# Substitutions in a nanobody against a GIY-YIG domain protein

The target is a bacterial GIY-YIG domain-containing protein.

Target sequence: MKEGYVYILANSKRTVLYTGVTSDLLQRVFDHKKGQGCEFSKKYNTYYLMYYDIHQTMYEAITREKQIKKWNREWKVNLIRSINPTMKDFWNEILPDGRMHF

Starting nanobody, numbered sequentially along the chain: EVQLLESGGGEVQPGGSLRLSCAASGFTLSDYFMSWYRQAPGKQREWVSTITTSGKTLYAESVKGRFTISRDNAKNTLYLQMSSLRAEDTAVYYCARLSKSGGVRGPEGVDVWGQGTLVTVKP

The two are predicted to dock like this:
Amino acid sequence: MKEGYVYILANSKRTVLYTGVTSDLLQRVFDHKKGQGCEFSKKYNTYYLMYYDIHQTMYEAITREKQIKKWNREWKVNLIRSINPTMKDFWNEILPDGRMHF
Amino acid sequence: EVQLLESGGGEVQPGGSLRLSCAASGFTLSDYFMSWYRQAPGKQREWVSTITTSGKTLYAESVKGRFTISRDNAKNTLYLQMSSLRAEDTAVYYCARLSKSGGVRGPEGVDVWGQGTLVTVKP
Repeated sequence: MKEGYVYILANSKRTVLYTGVTSDLLQRVFDHKKGQGCEFSKKYNTYYLMYYDIHQTMYEAITREKQIKKWNREWKVNLIRSINPTMKDFWNEILPDGRMHF
Repeated sequence: EVQLLESGGGEVQPGGSLRLSCAASGFTLSDYFMSWYRQAPGKQREWVSTITTSGKTLYAESVKGRFTISRDNAKNTLYLQMSSLRAEDTAVYYCARLSKSGGVRGPEGVDVWGQGTLVTVKP
């Protein structure tokens, strides 16, 4: 069974949030940062990683992602702040050596 | 019968090292996310580290760089190597199997707990 990641991105001012799911968090967030992730992220510049969690299957990750997508902003911000109280970009925390190799 | 049995706790001086072991029975350890938690006297149980089924490792910020989670699939055993121990690391340490329905964050995702092993860091 393949592990699944649920994640939340924000724009630079943290006013717009995007919830997603992936089997490869590092590659997926990198794609978003390059403007190649999805139309929403490209339109609203949601490139900064606010939150992620790991589920043992993609099914469980998708189920969680669907739950979070239905939440209002306050609930999403509360979830983010439970592990990221300053709403810093977690990108450098998930890199093996602090950068992506091409 | 699913069981987790911790061992390796004891007293140690500040800056010292200990290795905790968790023998799993009744299931294949590598099929589950496995975690260590700890609980200091009068505190809530807190997450320490997780190893995923693919072998990725995660650590609480307070232990990162000092603790290493690993497993030996042939022995069905989970390990926590602790080094540079501090007084604030004093706690009962618990081995935990994570439910396949929950995420890594928080203890509500745990479906099997061990009984715990005490680690005391003394001056």

All structures and outcomes here come from comparing computer-predicted interfaces, and none is measured.

## 1. What does S99R do in CDR3?

The calculation favors S99R, and this variant becomes the template, the design on which further substitutions are made. Arginine keeps serine's backbone hydrogen bond to target Q56, so its own contacts do not explain the gain. Elsewhere, binder E61 and K64 gain hydrogen bonds to target E93, while binder T53, S54 and K56 lose contacts with target E3.

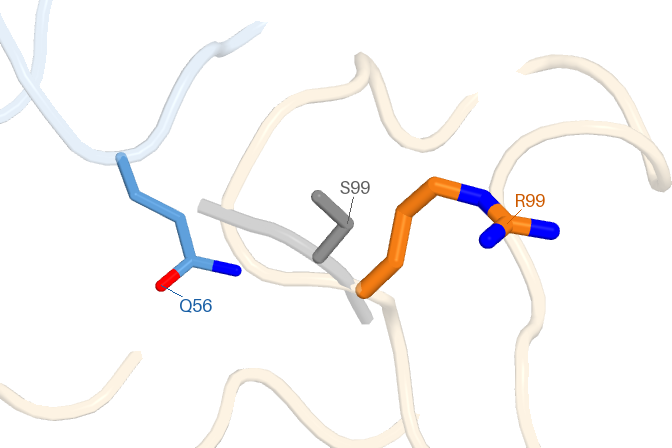
S99R beside target Q56, with the old side chain gray, the new one orange and the target blue. Throughout, dashed lines are the polar contacts of just the one model drawn; the text counts only contacts that most of the models share.

## 2. How do S54I in CDR2 and R105I in CDR3 fare together?

The pair is predicted to bind far worse. In the template, binder S54 hydrogen-bonds to target E3, while binder R105 lies against target Y52, D53 and I83 and forms a salt bridge with E93. Isoleucine side chains can make neither polar interaction. The variant cannot be placed reliably on the target, and neither substitution can be blamed alone.

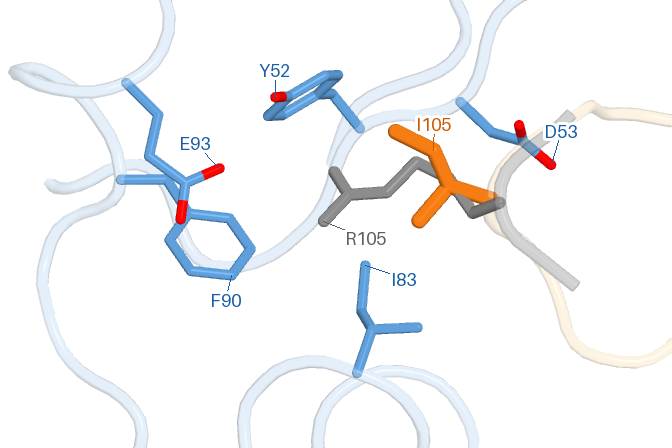
R105I with target Y52, D53, I83, F90 and E93.

## 3. What happens when Y32G removes a ring from CDR1?

Y32G is predicted to bind better and joins the template. The tyrosine has no consistent target contact, and glycine only grazes target Q56. Binder T52 loses its hydrogen bond to target E3, and binder K100 its packing against target Q56. These contacts do not explain the gain, though glycine may let the loop settle differently.

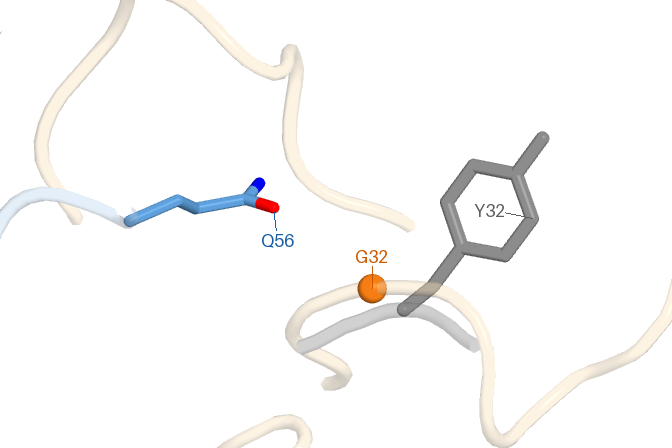
Y32G near target Q56.

## 4. What follows from K56M in CDR2?

K56M is disfavored by the calculation. In the current template, the lysine forms a salt bridge with target E3 and a hydrogen bond to Y5. Methionine has a similar reach but only brushes target E3, Y5 and I54, suggesting that the charged tip is what counts.

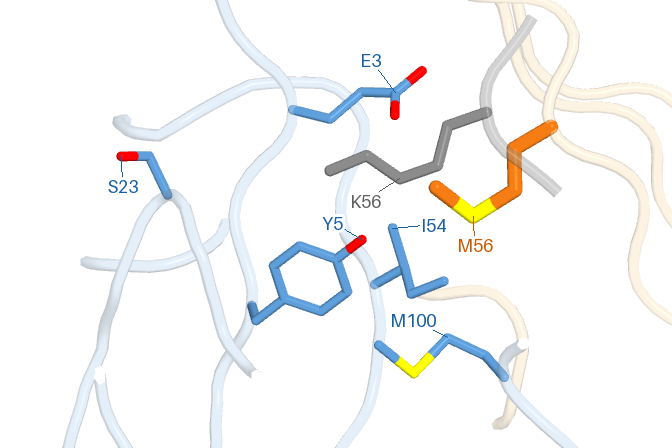
K56M among target residues including E3, Y5 and I54.

## 5. How does F33Q in CDR1 compare with the template?

Predicted binding is worse with F33Q. The phenylalanine rests against target E3, I54, H55 and Q56, whereas glutamine keeps only the Q56 contact. A broad aromatic face probably covers this patch better than a narrow, polar side chain.

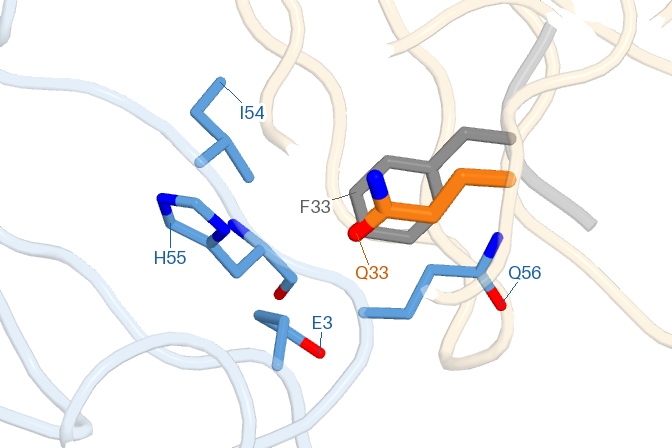
F33Q with target E3, I54, H55 and Q56.

## 6. What does the extra carbon of V104I do in CDR3?

The calculation disfavors V104I. Both residues pack against target I54 and hydrogen-bond through their backbone to target D53, so the contacts offer no clear cause. The space beside this target strand may suit the smaller valine.

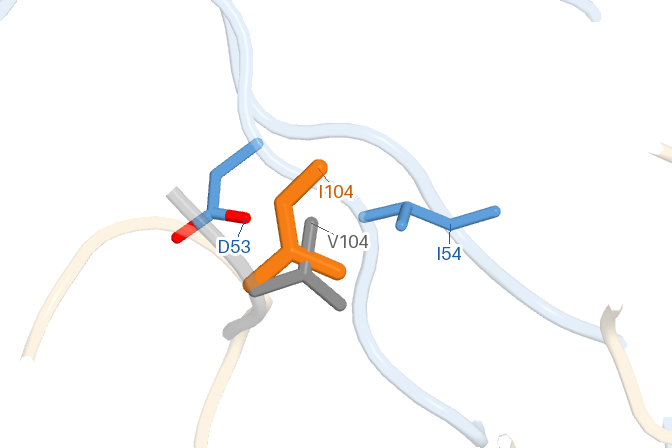
V104I beside target D53 and I54.

## 7. What happens when K56E reverses a CDR2 charge?

K56E is predicted to bind far worse. The variant has no dependable modelled position, so its contacts are unknown. Glutamate would put a negative charge where lysine pairs with target E3 and bonds to Y5. Repulsion could explain why it fares worse than neutral methionine.

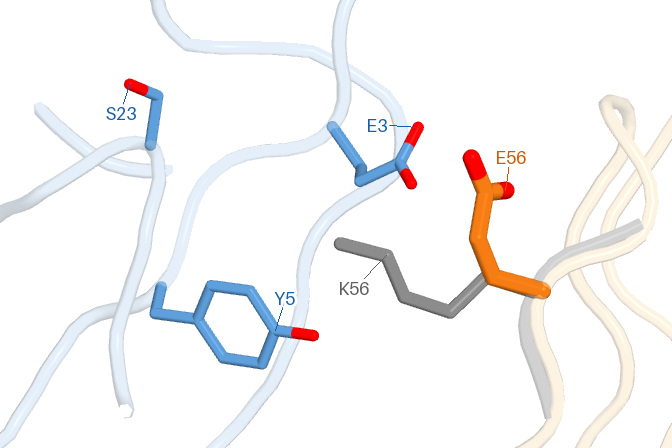
K56E overlaid on the template's pose, with target E3, Y5 and S23.

## 8. How does T52K in CDR2 fare?

T52K is strongly disfavored by the calculation. Threonine lightly touches target E3 and I54; lysine lies against E3 without forming a salt bridge. Binder F33 loses its packing with target H55, and binder K56 its hydrogen bond to target Y5. The long side chain may disturb its neighbors, even though its charge looks complementary.

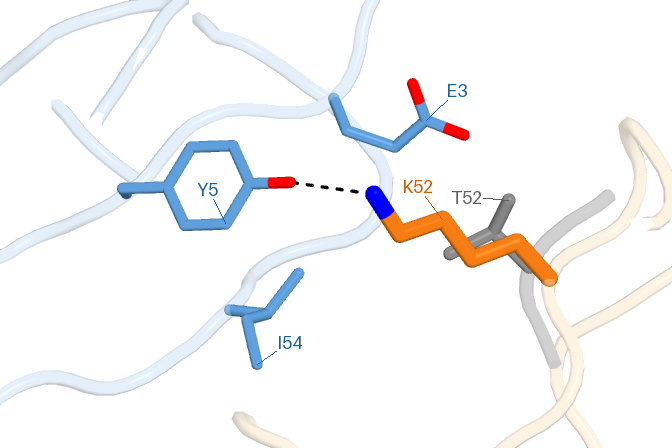
T52K with target E3, Y5 and I54.

## 9. What is the effect of Y59R in CDR2?

Y59R is favored by the calculation and is carried forward with S99R and Y32G. Both tyrosine and arginine only skim target Y52 and E93, and binder K64 loses a hydrogen bond to the backbone of target E93. Attraction to that acidic residue might help the arginine, but no new salt bridge supports the idea.

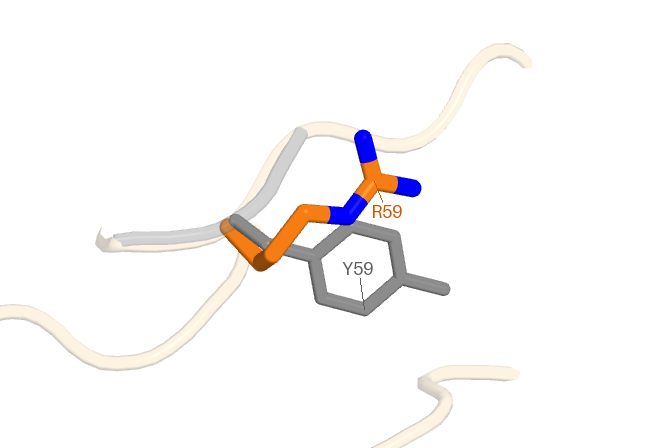
Y59R, with no target residue close enough to be drawn.

## 10. What does G103E bring to CDR3?

Much worse binding is predicted for G103E. Glycine sits lightly against target D53, I54 and H55. Glutamate gains a salt bridge with target R64 but also approaches the negatively charged D53, to which binder R105 loses its backbone hydrogen bond. Repulsion and crowding plausibly outweigh the new pairing.

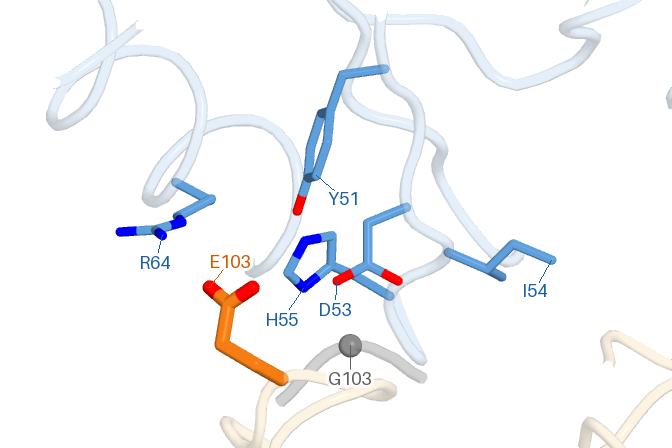
G103E with target Y51, D53, I54, H55 and R64.

## 11. How does G103W fare at the same position?

G103W is also predicted to bind far worse. Tryptophan packs against target D53, which glycine only grazes, and binder L58 loses its contact with target Y5, as it does with G103E. Since both charged and neutral replacements are disfavored, this position probably needs glycine's small size or backbone freedom.

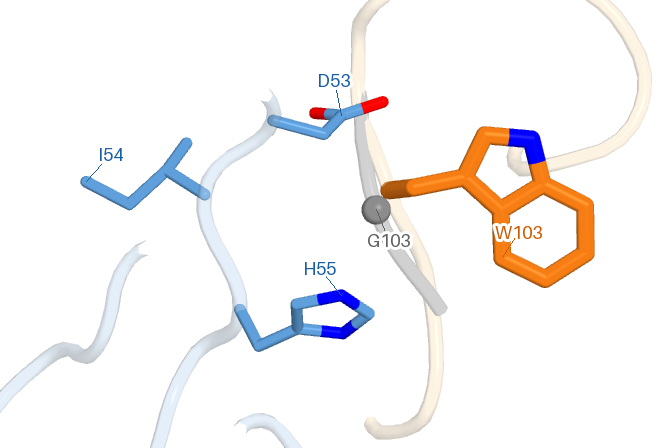
G103W beside target D53, I54 and H55.

## 12. What happens when R105V shortens a CDR3 side chain?

The calculation strongly disfavors R105V. Valine retains the backbone hydrogen bond to target D53 and the packing against D53 and I83. It loses arginine's contact with target Y52 and the salt bridge with E93, so both reach and charge may matter.

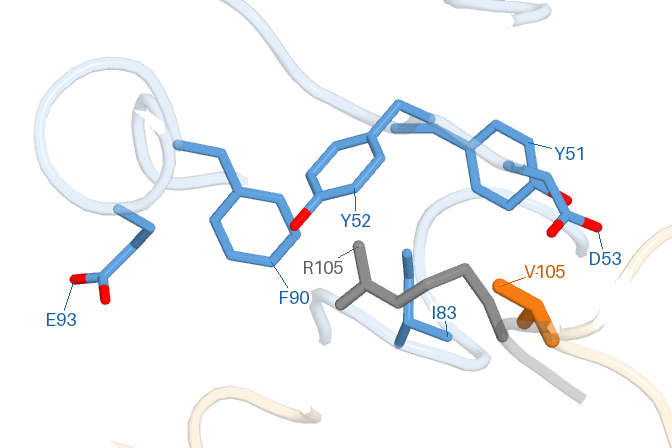
R105V among target residues including Y52, D53, I83 and E93.

## 13. What do V104F and R105F do together in CDR3?

Together they are predicted to bind far worse, and no trustworthy arrangement of the complex emerges. One ring replaces the compact valine against target I54, and the other removes the charge that pairs with target E93. Either could be costly, but this variant cannot separate them.

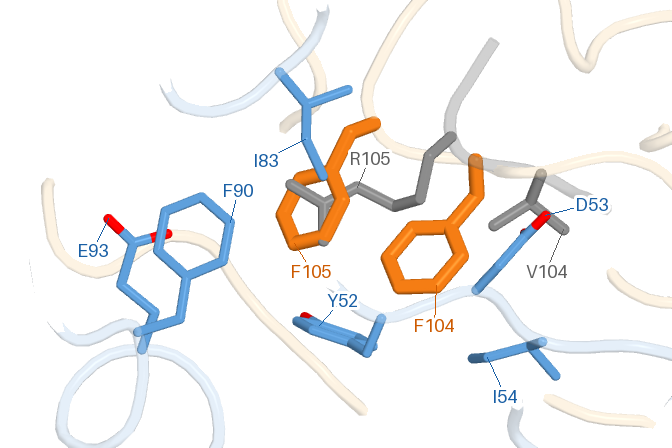
V104F and R105F with target residues including Y52, D53, I54 and E93.

## 14. What do L98T and S101G do together in CDR3?

This pair is predicted to bind better, and both substitutions enter the template. Before and after, binder position 98 only grazes target Q56, and position 101 target H55 and E60. Binder G102, however, gains a backbone hydrogen bond to target H55, and binder T52 gains packing and a hydrogen bond with target E3. The smaller residues may help CDR3 settle, though neither can be credited alone.

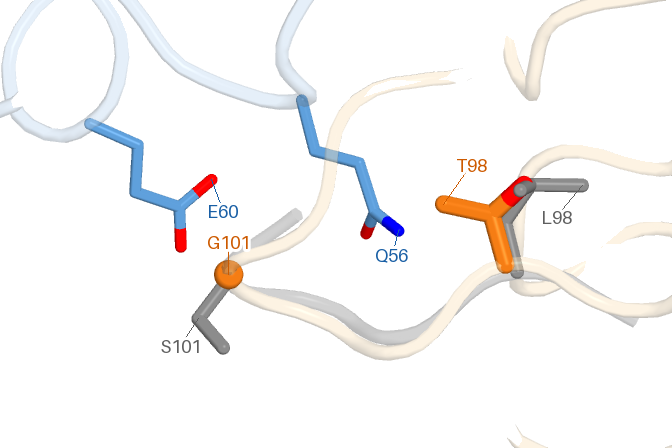
L98T and S101G with target Q56 and E60.

## 15. How does R105F fare on its own?

R105F is strongly disfavored by the calculation. Phenylalanine preserves the packing against target Y52, D53 and I83 and the backbone hydrogen bond to D53. It lacks arginine's hydrogen bond to target Y52 and salt bridge with E93, and binder E61 loses its salt bridge with target K88. Packing alone appears insufficient here.

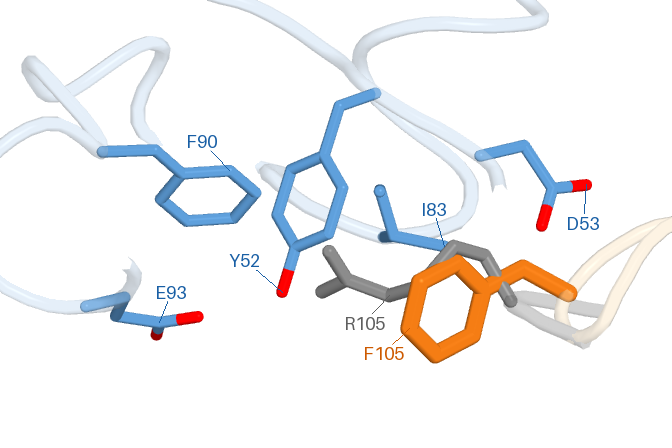
R105F with target Y52, D53, I83, F90 and E93.

## 16. What does the added methyl group of G32A do in CDR1?

Predicted binding is essentially unchanged with G32A, so the template keeps glycine. The faint contact with target Q56 disappears. Binder T53 gains a hydrogen bond to target E3, while binder K56 and R99 lose theirs to target Y5 and Q56, respectively. Either small residue seems acceptable.

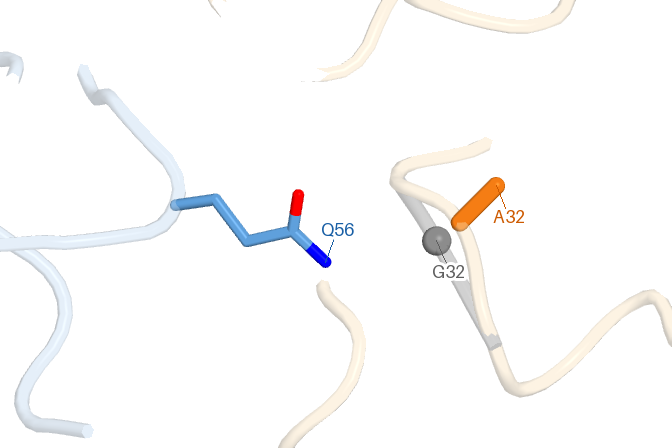
G32A near target Q56.

## 17. What follows from V104L in CDR3?

V104L is predicted to bind far worse. Leucine keeps valine's contacts with target D53 and I54, but binder R99 and G102 lose their backbone hydrogen bonds to target Q56 and H55, respectively. Extra bulk may fit poorly here, a reading that also agrees with V104I.

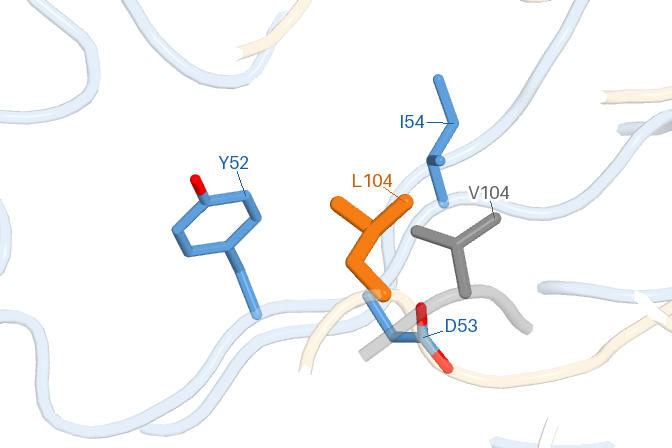
V104L with target Y52, D53 and I54.

## What does this target want from a binder?

The best design carries Y32G, Y59R, L98T, S99R and S101G, and is predicted to bind far better than the starting nanobody, with a confidently modelled interface.

Final sequence: EVQLLESGGGEVQPGGSLRLSCAASGFTLSDGFMSWYRQAPGKQREWVSTITTSGKTLRAESVKGRFTISRDNAKNTLYLQMSSLRAEDTAVYYCARTRKGGGVRGPEGVDVWGQGTLVTVKP

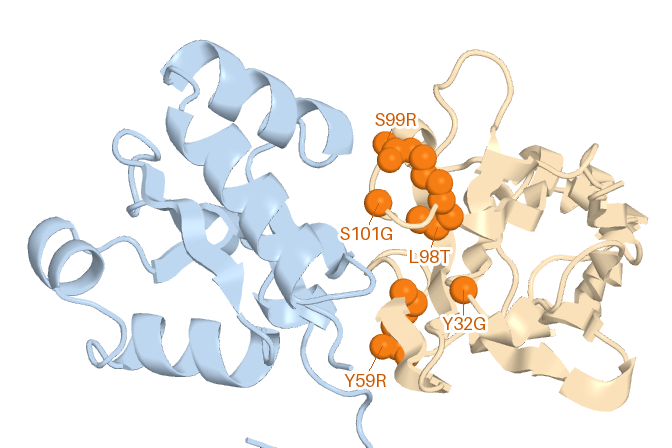
The final complex, with the target pale blue, the binder pale orange and side chains that differ from the start as orange spheres.

The predictions favor a CDR3 whose backbone hydrogen-bonds to target D53, H55 and Q56. They prefer glycine at binder position 103, compact valine at 104 against target I54, and arginine at 105, which combines packing with polar bonds to target Y52 and E93.

Around target E3, Y5 and I54, they favor aromatic F33, short T52 and positively charged K56 in the binder, with S54 and L58 adding contacts. Binder framework residues E61 and K64 extend the modelled interface to target K88, N92, E93 and L95.

The predicted gains come at binder positions with little side-chain contact: a small residue at 32, arginine at 59 and 99, and T98 together with G101. The calculations argue against enlarging binder positions 52, 103 or 104, removing the ring at 33, or giving up the positive charge at 56 or 105.